# Side-chain swaps in a minibinder for a HEAT repeat protein

The target is a HEAT repeat domain-containing protein from Pseudomonadota.

Target sequence: MYNKFDTCISDFSHESEPGDYWYDCAILESTKILKQFDNNDWDLLLKQLNSKPVFWQKRLVECLDDLHNPYELEIILDLINTDDDDLFITCVDSLRFLNLSSLDNLKKDWLLSKIETLLGKASPPVKRILEGLIVKIN

Starting minibinder sequence: SRKDIRELFKFARLRIRRAFGNDEEVEKIAAEFIEEAKEILGDDDEEALEEEAARLLRLIRRYRRRREEQ

Modelled complex:
Amino acid sequence: MYNKFDTCISDFSHESEPGDYWYDCAILESTKILKQFDNNDWDLLLKQLNSKPVFWQKRLVECLDDLHNPYELEIILDLINTDDDDLFITCVDSLRFLNLSSLDNLKKDWLLSKIETLLGKASPPVKRILEGLIVKIN
Amino acid sequence: SRKDIRELFKFARLRIRRAFGNDEEVEKIAAEFIEEAKEILGDDDEEALEEEAARLLRLIRRYRRRREEQ
């Protein structure tokens, strides 16, 4: 299933904003493939994750939010270490809805510090997302 | 701006997909989208607000239909 997923999202990984077809249609098919992943598929995804382009990683995070499994949090916490602000914001958007009880205080402090550097330039929708995680962590 | 509205709509679509199966949460997300869109558009653009609300409603119906087919 991993190769099928990789093929599907690679078509939408050439730019940061892939457009309405991705968000209305293709994301649903890609997420359906993820729901069929076995442990070997997840292990392969995790091994390949950091070698993938940032736009591929962003498409993956956008797909993850309906899985209700431990791989979602693991992947998001790995990718959130990125230097790419758009990927970071995408990760925060998902993370603010997850169970963060396993997150240690050092990571929480790092997240809060990073968010504060971004708030000054954030658009209204992004500011609301960043503030949502602040509320959840505190 | 219209860029801010498109960005808001993107995040609303992602939240609604996450909330699938919980109609109360989906309705809450839609109401929040409308209020945030009003804040961005201001009082002078009721037609644009109605257009964005209709787009979101059509998306919600599409997601429900696809989930029922599974």

All structures and binding outcomes here are computational predictions, and none has been measured.

## 1. R18L/R62L

Problem: What happens when leucines replace arginines in binder helices 1 and 3?

Solution: R18L/R62L is predicted to weaken binding, so the starting design stays. L18 still rests against target D65 and F97 but loses the salt bridge to D65. L62 gives up the salt bridge to target D24 and only grazes that residue. Lost charge pairing is a plausible cause, though this candidate cannot separate the two swaps.

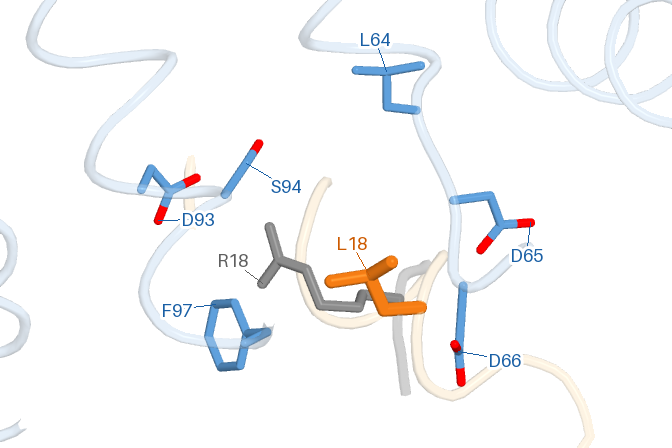
R18L is shown near target D65, D93 and F97, with the old side chain gray, the new one orange and target residues blue. Dashes in these pictures mark polar contacts in a single prediction; only those that persist from model to model count as bonds in the text.

## 2. R17Y

Problem: How does tyrosine fare at position 17 of binder helix 1?

Solution: Computed binding goes down with R17Y, and the swap is dropped. R17 lies against target I27 and L28 and hydrogen-bonds to T31 and the E62 backbone. Tyrosine keeps L28 and the T31 bond and reaches target D66, but loses I27 and the backbone bond. Binder L14 also loses contact with target Y23. A rigid ring may fit this site less well than a flexible, positive chain.

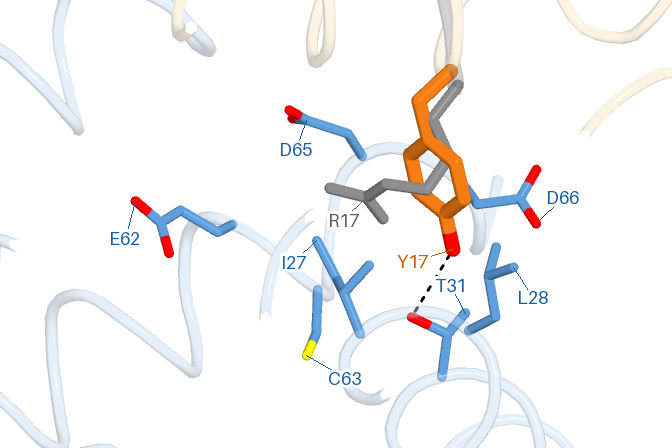
R17Y is shown with target I27, L28, T31, E62 and D66.

## 3. E7R/Y63R

Problem: What do arginines do at binder positions 7, in helix 1, and 63, in helix 3?

Solution: E7R/Y63R is predicted to destabilize the complex and is set aside. E7 hydrogen-bonds to target S123 and touches P125, whereas R7 forms a salt bridge with target D86 and touches V126. R63 preserves the tyrosine's bond to the target Y23 backbone and its contact with L28, and binder R17 gains contact with target C63. The contacts do not reveal which swap is costly.

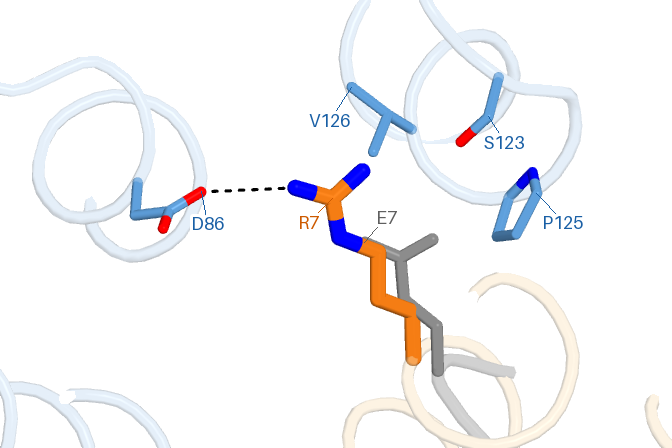
E7R appears beside target D86, S123, P125 and V126.

## 4. E39V

Problem: Does it matter whether position 39 of binder helix 2 is glutamate or valine?

Solution: Computed binding stays about level with E39V, so E39 remains. The glutamate forms a salt bridge with target R128, while valine makes no lasting target contact. That charge pair appears to contribute little, as is common when water competes for the charged groups.

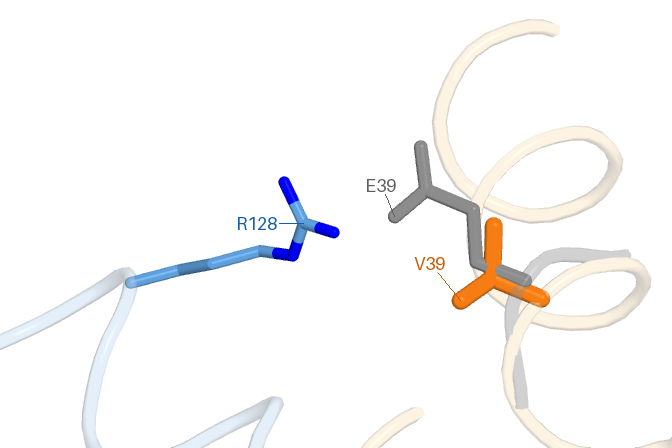
E39V is shown with target R128.

## 5. R18E

Problem: What follows from reversing the charge at position 18 of binder helix 1?

Solution: The modelled interface deteriorates with R18E, and the arginine stays. R18 pairs with target D65 and leans on F97. Glutamate loses F97 and puts a negative charge beside D65. Repulsion and lost packing probably both contribute, a reading consistent with the earlier candidate containing R18L.

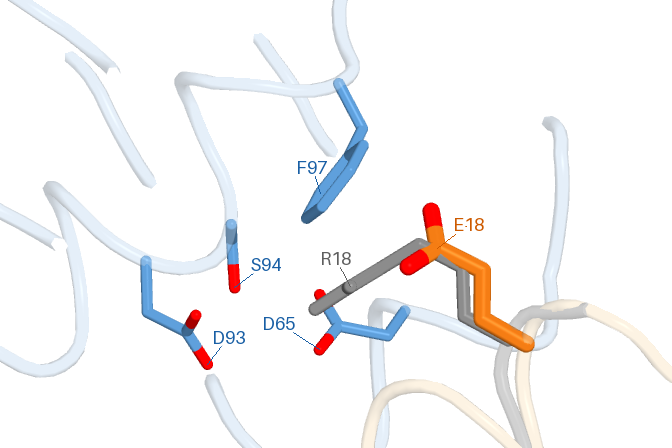
R18E is shown among target D65, D93, S94 and F97.

## 6. R62Q

Problem: How does glutamine compare with arginine at position 62 of binder helix 3?

Solution: R62Q leaves predicted binding essentially unchanged and is not adopted. The arginine's packing and salt bridge with target D24 shrink to a glancing contact. This salt bridge seems dispensable, at least when the replacement is polar.

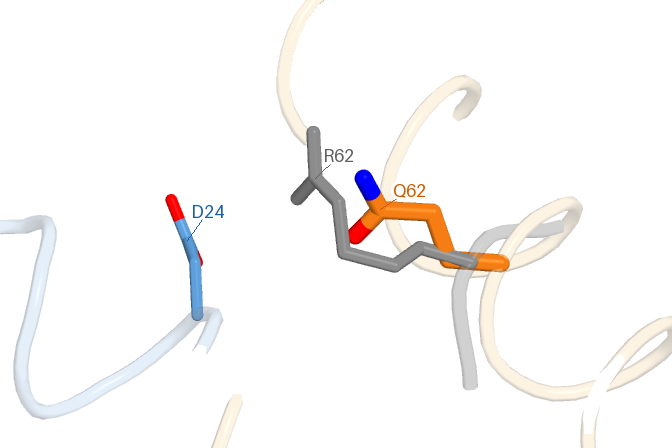
R62Q appears with target D24.

## 7. E7K/R67P

Problem: What is the effect of a lysine in binder helix 1 combined with a proline late in helix 3?

Solution: E7K/R67P is predicted to impair binding, so neither swap is kept. K7 still touches target P125 but lacks the hydrogen bond to S123. R67 pairs with target D66 while sitting near the like-charged K35, and proline has no stable target contact. Binder I40 also loses target P125. Proline can disrupt a helix, but its share of the loss is unknown.

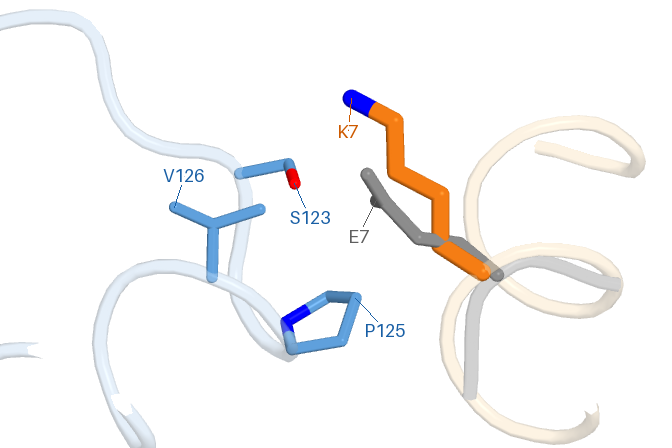
E7K is shown near target S123, P125 and V126.

## 8. F11Q

Problem: What changes when glutamine replaces the phenylalanine at position 11 of binder helix 1?

Solution: Computed binding goes down sharply with F11Q, and F11 stays. The ring sits against target D93, P125 and I129. Glutamine retains P125 and I129 and adds hydrogen bonds to target R128 and the P125 backbone. Elsewhere, binder E7 loses its bond to target S123, and binder L14 loses target Y23 and E62. The large nonpolar ring likely seats helix 1 in a way the new hydrogen bonds cannot.

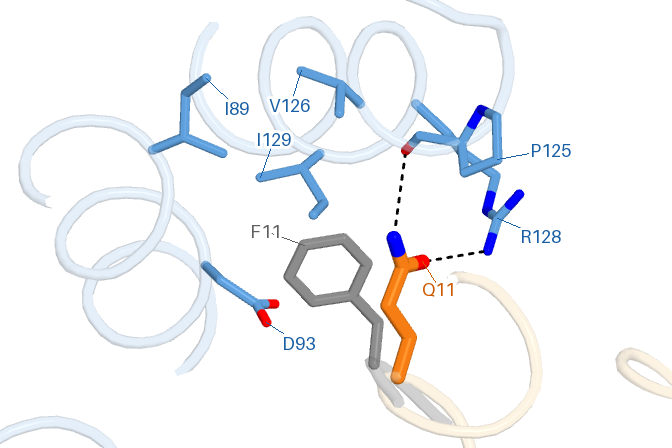
F11Q is shown with target I89, D93, P125, R128 and I129.

## 9. R66F

Problem: What changes when phenylalanine replaces the arginine at position 66 of binder helix 3?

Solution: R66F is predicted to strengthen binding, and this candidate becomes the best design so far. R66 touches target L28 and forms a salt bridge with E29. F66 lies against both residues, and binder R62 gains contact with target C25. Covering the leucine and the glutamate's nonpolar stem with a ring may be worth more than the charge pair.

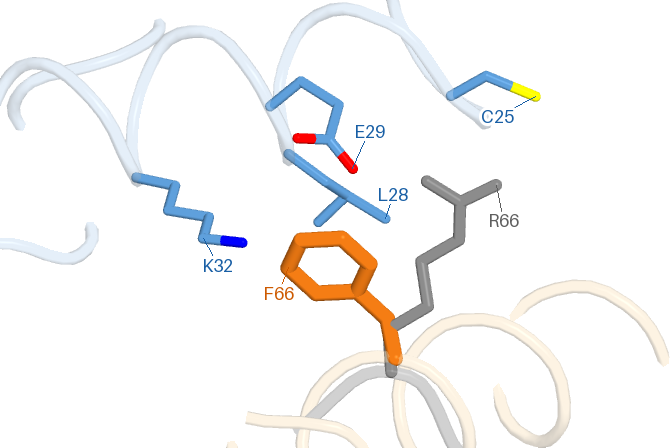
R66F appears beside target C25, L28, E29 and K32.

## 10. E35R

Problem: With F66 in place, what does a charge reversal at position 35 of binder helix 2 do?

Solution: The modelled interface is about as good with E35R as without it, so E35 remains. Neither side chain makes a persistent contact with the target, which probably explains the indifference.

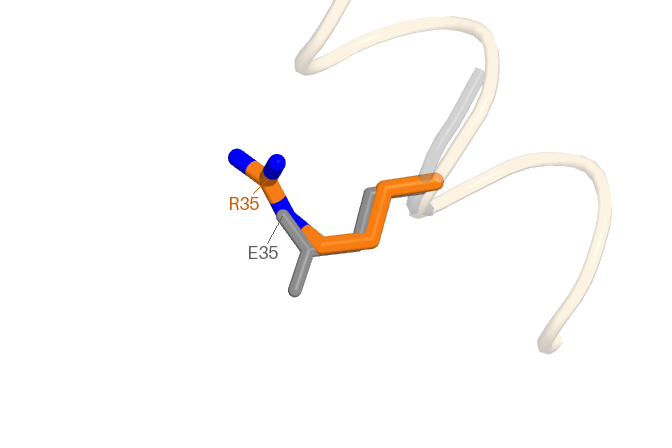
E35R is shown with no target residue close enough to be drawn.

## 11. E36R

Problem: How does the same reversal play out one residue further along binder helix 2?

Solution: Computed binding holds roughly steady with E36R, and the swap is not carried forward. E36 forms a salt bridge with target R128, while R36 stays against that residue despite their like charges. Together with E39V, this suggests that charge pairing with R128 matters little.

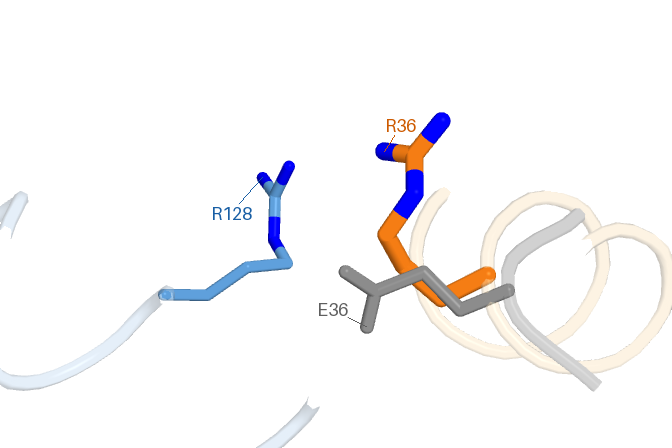
E36R is shown next to target R128.

## 12. L8F

Problem: How does a larger nonpolar side chain behave at position 8 of binder helix 1?

Solution: L8F is predicted to destabilize the complex, so leucine stays. Both side chains touch target P125. With phenylalanine, binder D4 and F33 gain contact with target P125 and R128, respectively, while binder F11 loses target V126 and binder R17 loses target L28. The extra bulk may nudge helix 1 away from more useful contacts.

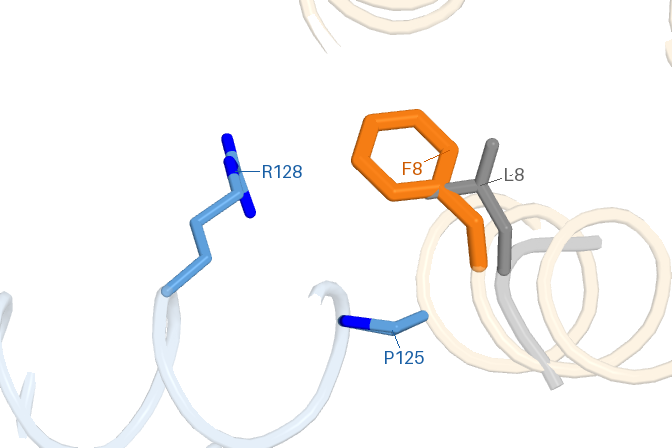
L8F appears with target P125 and R128.

## 13. D4A

Problem: What comes of trimming an aspartate to alanine near the start of binder helix 1?

Solution: D4A makes no appreciable difference to predicted binding, and the best design so far stands. D4 only brushes target S123, P124 and P125, and alanine brushes just P125. Binder F11 loses contact with target P125 and V126 without evident cost. Position 4 looks peripheral.

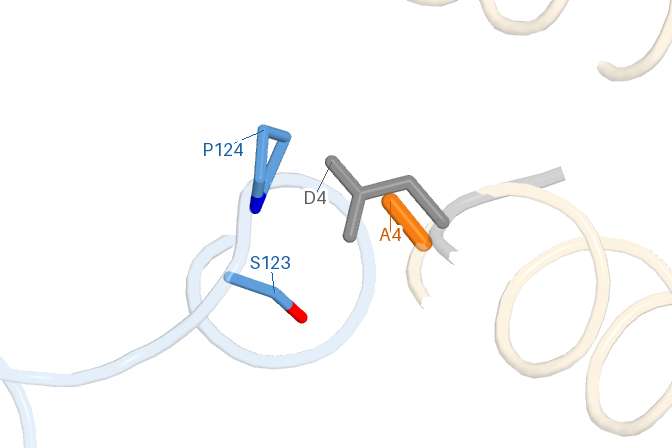
D4A is shown near target S123 and P124.

## 14. F11M/R17M

Problem: How do methionines fare at positions 11 and 17 of binder helix 1?

Solution: F11M/R17M is predicted to weaken binding greatly and is discarded. Beforehand, F11 contacts target D93, P125, V126 and I129. R17 touches target I27 and L28, hydrogen-bonds to T31 and the backbones of E62 and C63, and pairs with D66. The methionines cannot be placed reliably, so their contacts are unknown. Losing the ring, the polar network or both could be responsible.

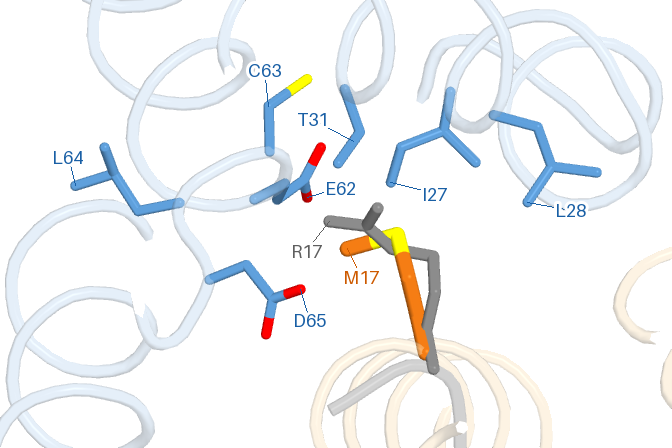
R17M is shown with target I27, L28, T31, E62 and C63.

## 15. R17K

Problem: How does lysine compare with arginine at position 17 of binder helix 1?

Solution: Computed binding goes up with R17K, which joins R66F in the best design so far. Lysine keeps the contact with target I27 and the hydrogen bonds to T31 and the C63 backbone, and now also packs against T31. It gives up target L28, the E62 backbone bond and the D66 salt bridge. Binder R18 gains a hydrogen bond to target S94, while binder R62 loosens from target C25. Given the tyrosine result, a slim, flexible, positive side chain seems to suit this site.

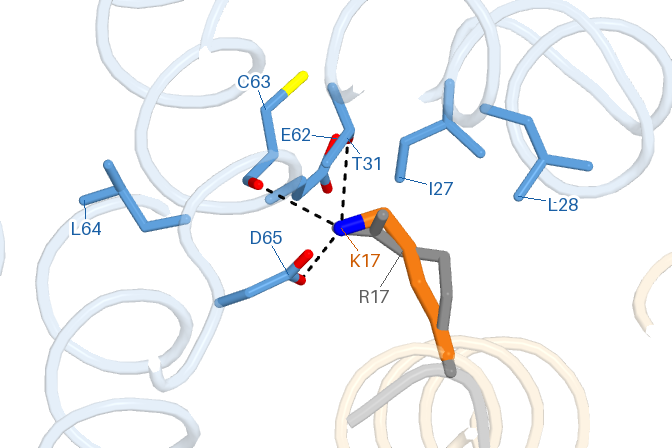
R17K appears among target I27, L28, T31, E62 and C63.

## 16. R62L

Problem: What does leucine do at position 62 of binder helix 3 as a single swap?

Solution: R62L is predicted to impair binding, so R62 remains. In this design the arginine only skims target D24 and C25. Leucine makes no sustained target contact, while binder K17 picks up target L28. These small shifts do not explain the loss well. Since glutamine is tolerated in the starting design, polarity near the acidic D24 may matter more than charge.

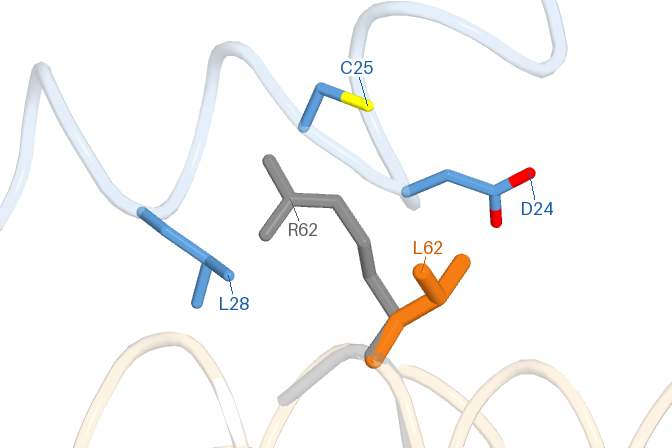
R62L is shown with target D24, C25 and L28.

## 17. D4A/Y63H

Problem: What happens when alanine at position 4 of binder helix 1 accompanies histidine at position 63 of helix 3?

Solution: The modelled interface improves with D4A/Y63H, and both swaps are kept. A4, like D4, only grazes target S123, P124 and P125. H63 preserves the tyrosine's hydrogen bond to the target Y23 backbone and its packing against D24 and L28.

The contacts change elsewhere. Binder K10 leaves target E17 and Y23 for salt bridges with E62 and D86, and binder E7 shifts from target P125 to V126. The neutral result for D4A alone hints at a role for histidine, but that test precedes R17K and Y63H is never tried alone, so the credit stays with the pair.

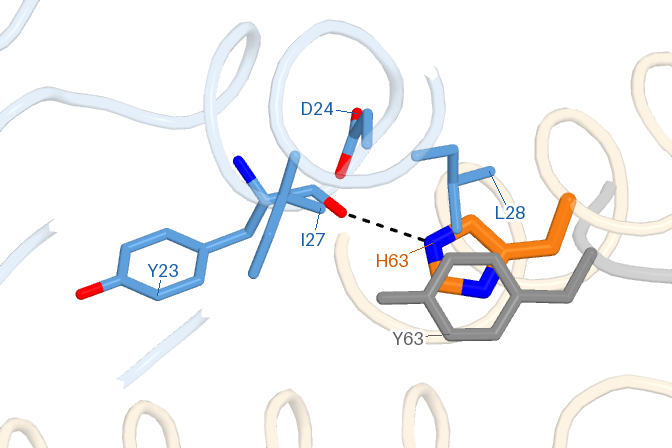
Y63H appears beside target Y23, D24, I27 and L28.

## The final design

The best design overall carries D4A/R17K/Y63H/R66F. It is predicted to bind far better than the starting design, and its interface is modelled with confidence.

Final sequence: SRKAIRELFKFARLRIKRAFGNDEEVEKIAAEFIEEAKEILGDDDEEALEEEAARLLRLIRRHRRFREEQ

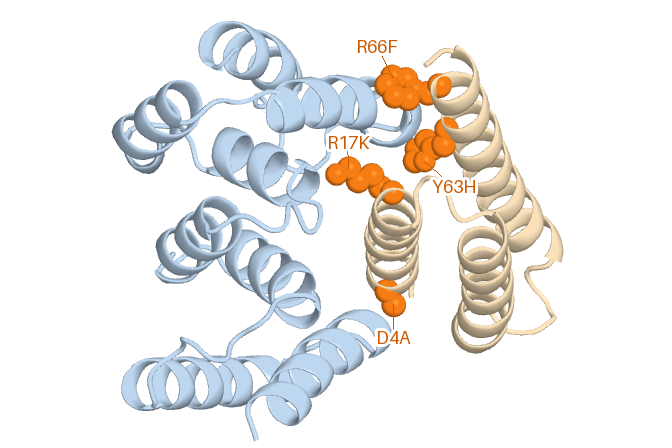
The final complex is shown with the target pale blue, the binder pale orange and the side chains that differ from the start as orange spheres.

## What this target wants from a binder

On binder helix 1, the predictions favor phenylalanine at position 11, which ends up against target I89, D93 and I129, and leucine at position 8 beside target P125. They favor lysine at position 17, bonding to target T31 and the C63 backbone, and arginine at position 18, by target D93 and F97. Binder K10, R13 and L14 also line the interface, though no swap tests them.

On helix 3, the predictions favor phenylalanine at position 66 over target L28 and E29, and a polar residue at position 62 near target D24. At position 63, histidine bonded to the target Y23 backbone is favored in combination with A4. Binder positions 35, 36 and 39 in helix 2 each tolerate the swap tried.

The predictions argue against glutamine at binder position 11, bulky rings at 8 or 17, negative charge at 18 and leucine at 62. An added hydrogen bond or salt bridge does not by itself signal better computed binding, so check what each swap does to the contacts around it.